# A nanobody against a Bacillales mRNA interferase

The target, an mRNA interferase from Bacillales: MKRGDVYLADLSPVKGSEQGGKRPVVIIQNNTGNKYSPTVIVAAITGKINKAKIPTHVEIDADTYHLDMDSVILLEQIRTIDKKRLLERLTNLSEEKMKEVDNALAISVDLHPLT

The starting nanobody: QVQLVESGGGLVQAGDSLRLSCAASGRTSDIIAMAWFRQAPGKEREFVAAIKRFVRSTYYADSVRGRFTISKDNAKNTVNLRMNSLKSEDTAIYYCAARVRIGGRSYDDERQYQYWGQGTQVTVSS

Predicted starting complex, target first:
């Protein structure tokens, strides 16, 4: 399990506007945590037609990543979950896509770039 | 609760093609894979093909690989089986199945599928 891997996960139960159910998630936790922690930090993925476009959304192309539809990573839908909620690895994101994820995550949690 | 309805079965000649459809309704958001199984008279039910929901992964029994193609339309919650170069040994009742449980690794094991259609007859005359 590595940062940038996409897993099928069970995010239920949820409340309100939280993204739940069986769905893809991307691992955004650092790889030391991925190796040693019983929990993992993830961002939910949904079909492209399900969400408005905002700066915390990162689009992922179905053809590039062998997904069944064009999808969006929701960096405002971040959860810490037990690794037991992870079912199987579906794909992994490129380093370039993870740079987009990093930028969207920084926006989502109000972190400023360091120069 | 998921309901599955197969259609497209019938009588055809060897060498012909046929397309089966399976429509899913109810709590379809729980589905993680769909599959086709078949049962010929006097035989055990056997795996034909499966397709995962979120990725483009497909699985085929060796007896149909290269002749049958499984495909899906997630917007309509349908799975299709295009059967080319049909043989008399393909004669069977074809069952659609849906998997919602996340345990187990095998997509060709009928025990991994929780919901089943009533089946559609395919008869291939020689």
């Amino acid at each position: 399990m590595k940062r940038g891997d996409v897993y099928l996960a069970d995010l239920s139960p949820v409340k309100g506007s939280e993204q739940g159910g069986k769905r893809p998630v991307v691992i955004i936790q650092n790889n030391t945590g991925n190796k040693y922690s019983p929990t993992v930090i993830v961002a939910a993925i949904t079909g492209k037609i399900n969400k408005a476009k905002i700066p915390t959304h990162v689009e992922i192309d179905a053809d590039t990543y062998h997904l069944d539809m064009d999808s969006v990573i929701l960096l405002e839908q971040i959860r810490t979950i037990d690794k037991k909620r992870l079912l199987e690895r579906l794909t992994n994101l490129s380093e370039e896509k993870m740079k987009e994820v990093d930028n969207a995550l920084a926006i989502s949690v109000d972190l400023h770039p360091l120069t | 609760q998921v309901q599955l309805v197969e259609s497209g079965g019938g009588l055809v000649q060897a060498g012909d093609s046929l397309r089966l459809s399976c429509a899913a309704s109810g709590r379809t958001s729980d589905i993680i894979a769909m599959a086709w199984f078949r049962q010929a008279p006097g035989k055990e039910r056997e795996f034909v093909a499966a397709i995962k929901r979120f990725v483009r992964s497909t699985y085929y029994a060796d007896s149909v690989r290269g002749r049958f193609t499984i495909s899906k339309d997630n917007a309509k919650n349908t799975v299709n089986l295009r059967m080319n170069s049909l043989k008399s040994e393909d004669t069977a009742i074809y069952y659609c199945a849906a998997r919602v449980r996340i345990g187990g690794r095998s997509y060709d094991d009928e025990r991994q599928y929780q919901y089943w259609g009533q089946g559609t007859q395919v008869t291939v005359s020689s």

Numbering is sequential along each chain, with no antibody scheme applied. All structures and outcomes here are model predictions, unverified by experiment.

The site combines a largely nonpolar patch (Leu8, Lys22, Arg23, Pro24), an acidic stretch from Asp63 to Asp68, and a strand bearing Leu87, Glu88 and Leu90. The nanobody meets it with all three CDR loops and framework residues Lys72 and Asn74. Each mutant is made from, and compared with, the best design so far, called the baseline. Mutated residues always belong to the nanobody, and the partners they contact to the target.

1. The first mutant has phenylalanine in place of Asp30, tryptophan in place of Phe54, proline in place of Val55 and leucine in place of Tyr107. Asp30 grazes Lys22, Phe54 covers the nonpolar patch, Val55 rests on Leu90, and Tyr107 hydrogen-bonds to Glu88. Predicted binding is greatly reduced, and no reliable complex emerges. Proline may distort CDR2, but the mutations cannot be judged separately.

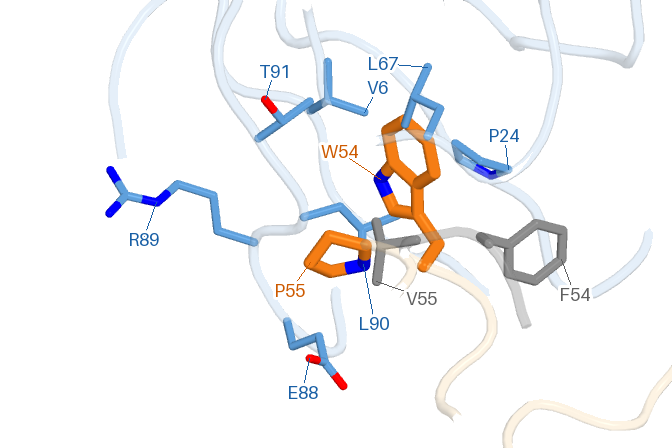
Trp54 and Pro55 overlaid on the baseline pose near target Pro24, Leu67 and Leu90, with old side chains gray, new ones orange and target residues blue. Each close-up shows one of several predicted models, with close polar atoms joined by dashes; a bond that most other predictions lack is treated as absent in the text.

2. Serine goes in place of Ile32, tyrosine in place of both Phe54 and Gly104, and isoleucine in place of Val55. Ile32 lies against Lys22, Phe54 and Val55 make their nonpolar contacts, and Gly104 has no lasting partner. The calculation strongly disfavors this mutant and cannot dock it convincingly. Serine offers little nonpolar surface, and a hydroxyl at 54 may be costly to bury.

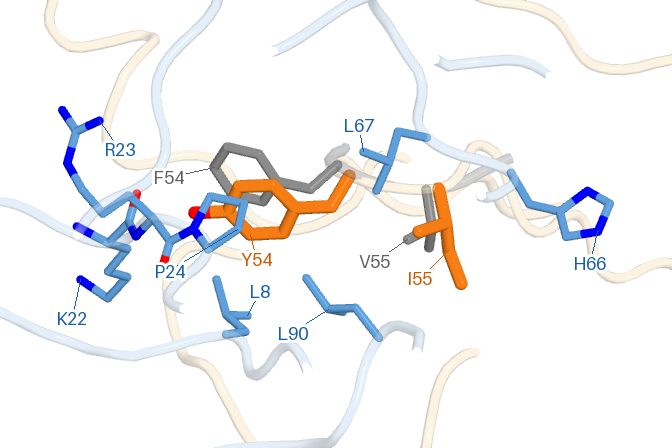
Tyr54 and Ile55 overlaid on the baseline pose near target Leu8, Pro24 and Leu90.

3. Glycine stands in place of Lys52, which forms a salt bridge with Glu88, and tryptophan in place of Arg53, which brushes Asp68. By the model, the mutant is much less likely to bind. Its placement is uncertain, plausibly because two positive charges are withdrawn from an acidic surface.

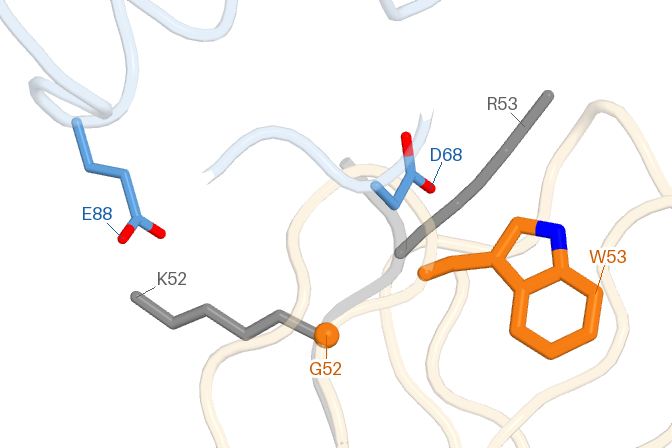
Gly52 and Trp53 overlaid on the baseline pose near target Asp68 and Glu88.

4. Threonine in place of Val55 is paired with leucine in place of Tyr107, altering the contacts with Leu90 and Glu88. The predicted effect is strongly negative, with no dependable binding mode. Threonine keeps valine's shape but brings a hydroxyl toward a leucine, while leucine at 107 cannot hydrogen-bond through its side chain. Either could matter.

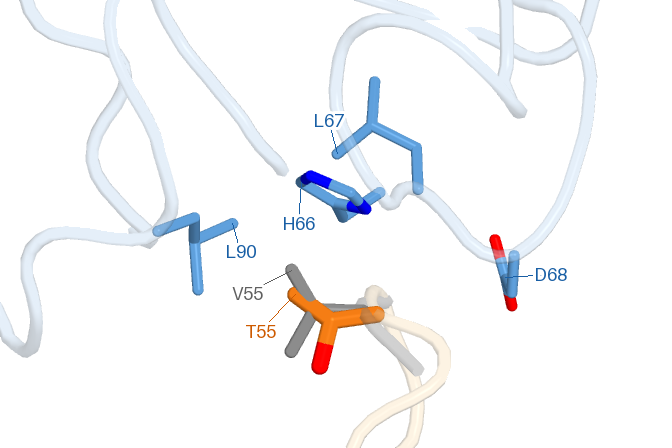
Thr55 beside target His66, Leu67, Asp68 and Leu90.

5. This mutant carries proline in place of Val100, which skims Lys22, and alanine in place of Tyr107, the partner of Glu88. Predicted binding is reduced, and the model settles on no clear orientation. Proline may reshape CDR3, and alanine leaves no ring or hydroxyl at 107.

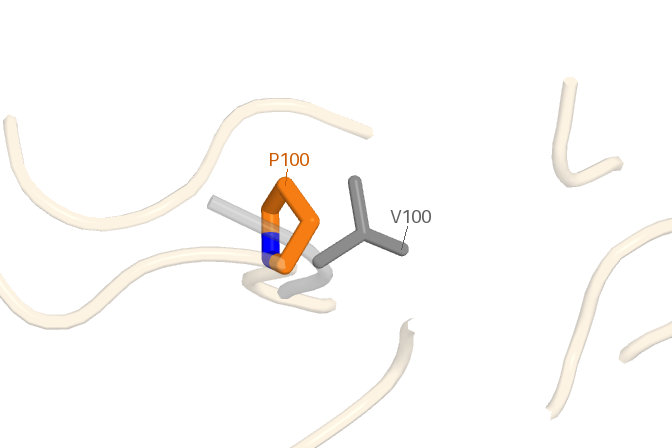
Pro100, with no target residue close enough to be drawn.

6. Tyrosine is put in place of Asp30 and Phe54, and leucine in place of Val55 and Arg56. The first three meet Lys22, the nonpolar patch and Leu90. Arg56 forms a salt bridge with Asp63 and hydrogen-bonds to the backbone of His66 and Leu67. The combination is expected to reduce affinity sharply. No trustworthy complex forms, and leucine's inability to pair with Asp63 is one possible cause.

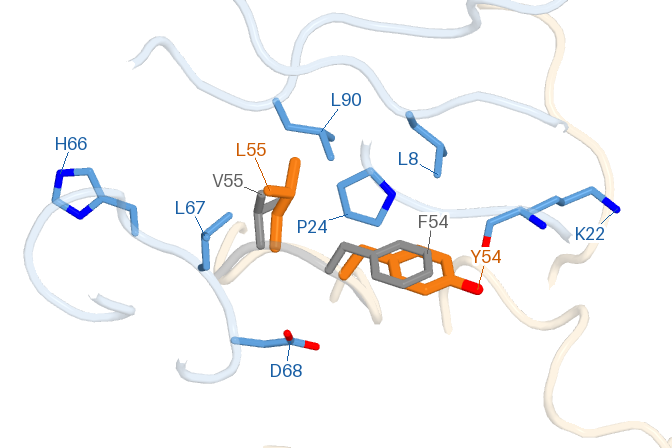
Tyr54 and Leu55 overlaid on the baseline pose near target Leu8, Pro24 and Leu90.

7. In CDR3, tyrosine goes in place of Ile102, which lies against Lys22 and Leu87, and lysine in place of Arg105, which has no stable partner. Predicted binding is improved, and this mutant becomes the baseline. Tyr102 lies along Leu87 and Glu88, while Lys105 remains unengaged. The ring probably covers this strand better than isoleucine does, though its contribution is not isolated.

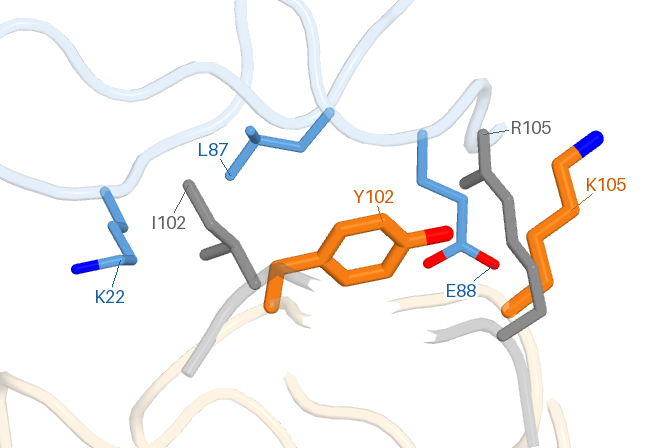
Tyr102 and Lys105 with target Lys22, Leu87 and Glu88.

8. Proline in place of Lys52 accompanies tryptophan in place of Tyr102. The old residues both engage Glu88, and Tyr102 also touches Leu87. The calculation heavily disfavors the pair. Trp102 keeps both contacts and adds a hydrogen bond to the Leu87 backbone, and nanobody Asp30 gains a salt bridge with Lys22. Pro52, however, has no steady partner, and CDR2 loosens: Phe54 loses a backbone hydrogen bond to Asp68, and Arg56 no longer presses against His66. These losses appear to outweigh the gains.

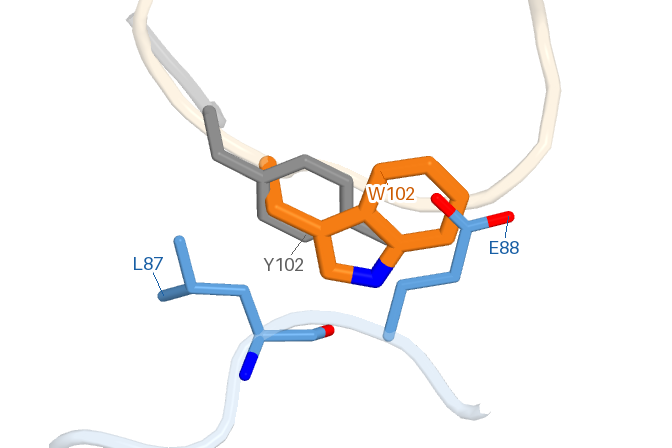
Trp102 beside target Leu87 and Glu88.

9. Glutamine stands in place of Phe54, on the nonpolar patch, and tyrosine in place of Arg56, which engages Asp63, His66 and Leu67. This mutant is far less likely to bind, by the model, which leaves its position unresolved. A polar amide probably suits the patch poorly, and tyrosine cannot supply arginine's charge.

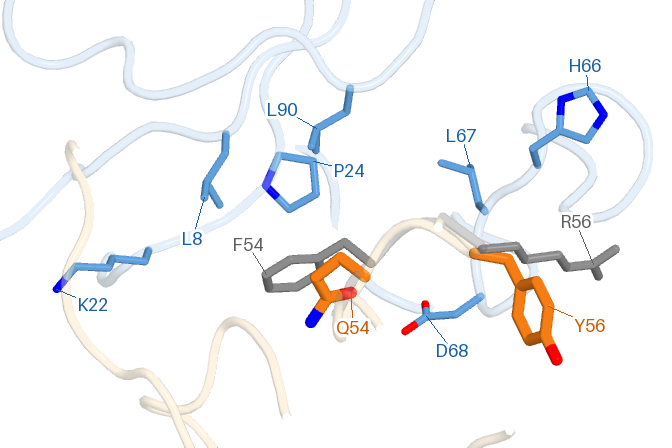
Gln54 and Tyr56 overlaid on the baseline pose near target Pro24, His66 and Leu67.

10. The mutations are tyrosine in place of Ile32, glutamine in place of Arg56, glycine in place of Val100 and asparagine in place of Tyr102. Ile32 touches Leu8 and Lys22, Arg56 pairs with Asp63, Val100 grazes Lys22, and Tyr102 covers Leu87 and Glu88. Predicted binding falls steeply, with no credible docking. The lost charge at 56 and lost ring at 102 are both candidates.

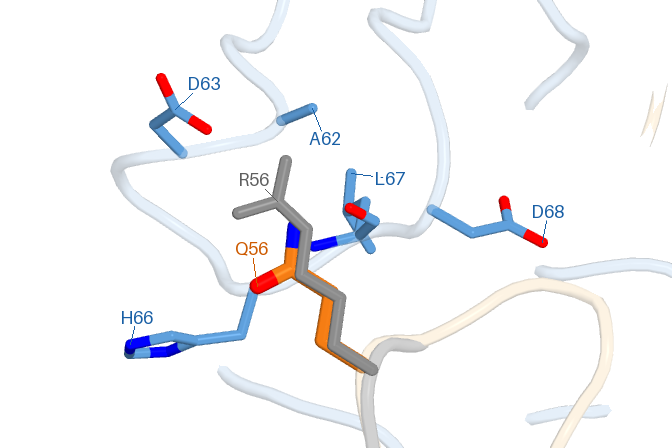
Gln56 overlaid on the baseline pose near target Asp63, His66 and Leu67.

11. Here valine goes in place of Ile32, asparagine in place of Lys52, methionine in place of Phe54 and arginine in place of Tyr102. Residues 32 and 54 share the nonpolar patch, while 52 and 102 meet Glu88. The predicted effect is large and negative, and the complex is ill defined. Losing a salt bridge and two aromatic rings together may leave too little to hold it.

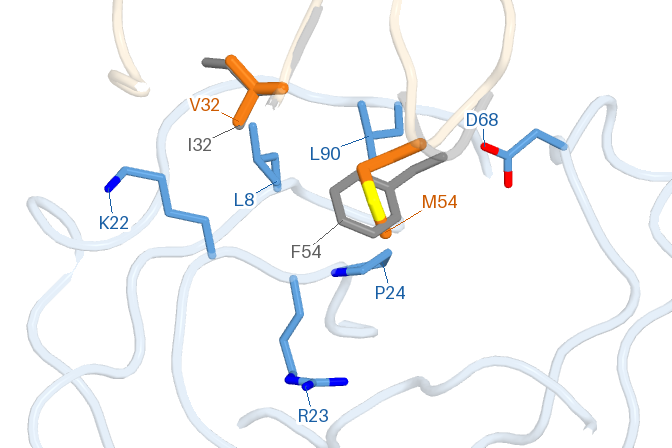
Met54 and Val32 overlaid on the baseline pose near target Leu8, Lys22 and Pro24.

12. Arginine is put in place of Ile32, histidine in place of Phe54, and phenylalanine in place of both Arg56 and Tyr102. The old residues contact Lys22, the wider nonpolar patch, Asp63 and Leu87, respectively. A large loss of affinity is expected, and no firm placement results. Arg32 may repel Lys22, and the salt bridge to Asp63 is again impossible.

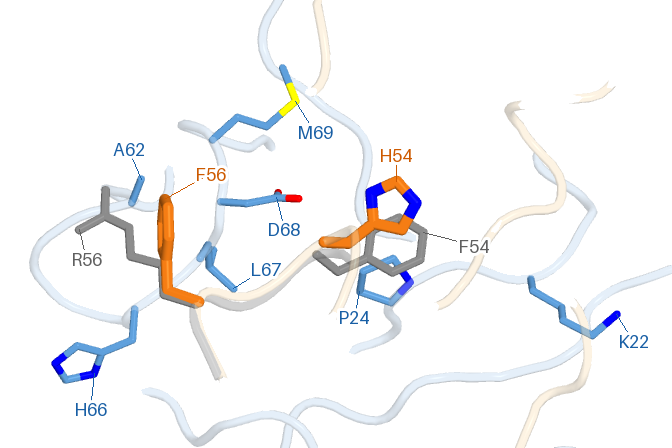
His54 and Phe56 overlaid on the baseline pose near target Lys22, Pro24 and His66.

13. Asparagine in place of Val55, the neighbor of Leu90, comes with leucine in place of Tyr102, which covers Leu87 and Glu88. The mutant is strongly disfavored by the calculation and lacks a convincing bound structure. Asparagine likely matches Leu90 poorly, and leucine lacks tyrosine's broad face.

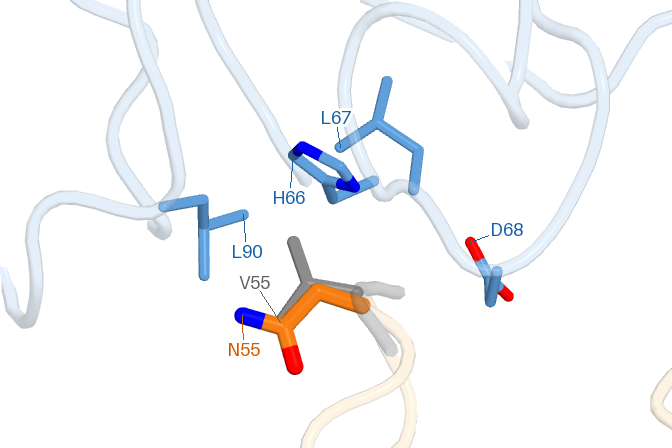
Asn55 beside target His66, Leu67, Asp68 and Leu90.

14. Arginine stands in place of Lys52, the salt-bridge partner of Glu88, and asparagine in place of Ser106, which has no lasting contact. The model finds this mutant more likely to bind, and both mutations enter the baseline. Arg52 keeps the bridge, and Asn106 stays free. Nanobody Lys105 now also pairs with Glu88 as Tyr107 loses its hydrogen bond there, and Asp30 pairs with Lys22. Better charge matching around Glu88 may explain the gain.

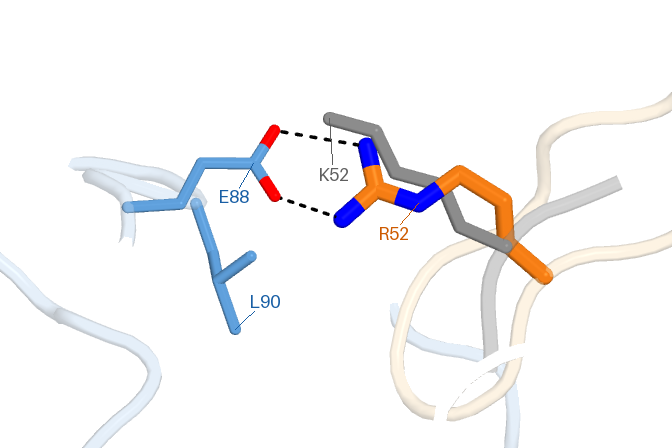
Arg52 beside target Glu88 and Leu90.

15. Asparagine goes in place of Asp30, tryptophan in place of Phe54, alanine in place of Ser57 and arginine in place of Gly103. Asp30 pairs with Lys22, Phe54 covers the nonpolar patch, and the other two have no stable partners. The predicted effect is positive, so all four carry forward. Asn30 and Trp54 each hydrogen-bond to the Lys22 backbone. Trp54 lies against Arg23, Pro24 and now Thr46, giving up Leu8 but keeping its backbone bonds to Asp68. Ala57 and Arg103 remain unengaged. An indole offers both a broad face and a hydrogen-bond donor, which may help here and suggests that tryptophan alone does not account for mutant 1.

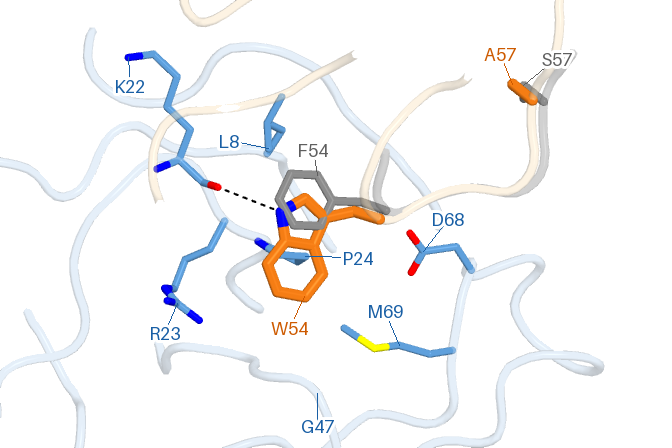
Trp54 and Ala57 with target Lys22, Arg23, Pro24 and Asp68.

16. Tryptophan in place of Asn30, which bonds to the Lys22 backbone, is combined with asparagine in place of Arg52, which pairs with Glu88. Predicted binding is much reduced, without a reliable complex. The indole may crowd the target near Lys22, and asparagine again leaves position 52 uncharged.

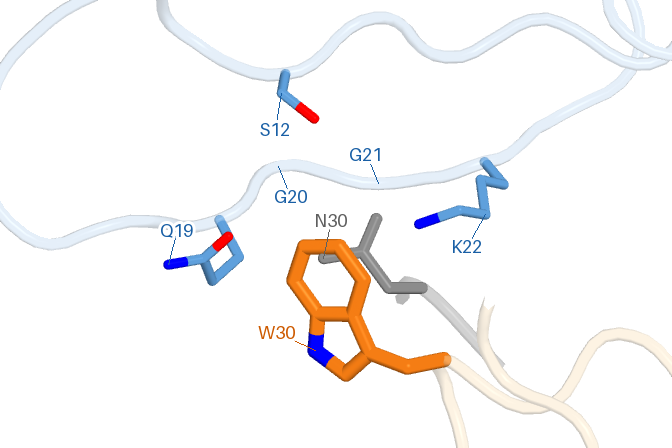
Trp30 beside target Ser12, Gln19, Gly20, Gly21 and Lys22.

The best design is mutant 15, which retains the mutations of mutants 7 and 14: QVQLVESGGGLVQAGDSLRLSCAASGRTSNIIAMAWFRQAPGKEREFVAAIRRWVRATYYADSVRGRFTISKDNAKNTVNLRMNSLKSEDTAIYYCAARVRYRGKNYDDERQYQYWGQGTQVTVSS

Its predicted binding is far better than that of the starting nanobody, and its interface is modelled with confidence.

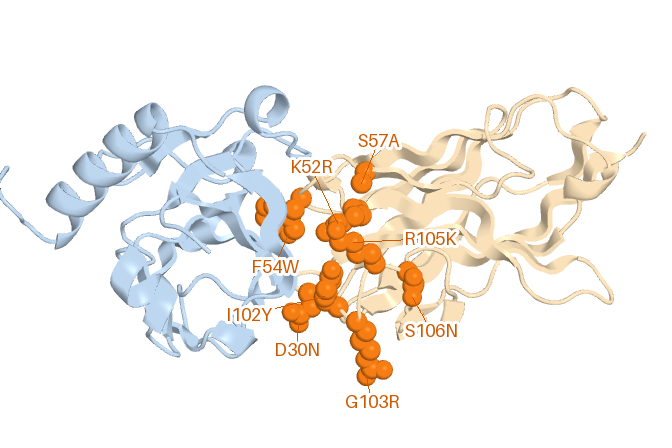
The final complex, with the target pale blue, the nanobody pale orange and side chains that differ from the start as orange spheres.

The predictions favor an interface centered on CDR2: a positive charge at 52 for target Glu88, a large aromatic at 54 over Arg23 and Pro24, valine at 55 against Leu90, and arginine at 56 for Asp63. Around this core, the best design places Tyr102 along target Leu87 and Glu88, Lys105 against Glu88, and Lys72 against Asp68. Target Lys22 is held by nonpolar Ile32 and by hydrogen bonds from Ser29, Asn30 and Val100.

The calculation disfavors every mutant that removes the charge at 52 or 56, replaces Val55 or Ile32, puts an aromatic at 30, or introduces proline into a binding loop. Since mutations always come in groups, these are patterns and not isolated effects. The safest predicted course is to preserve the CDR2 charges and backbone hydrogen bonds while extending aromatic contact at 54 and 102.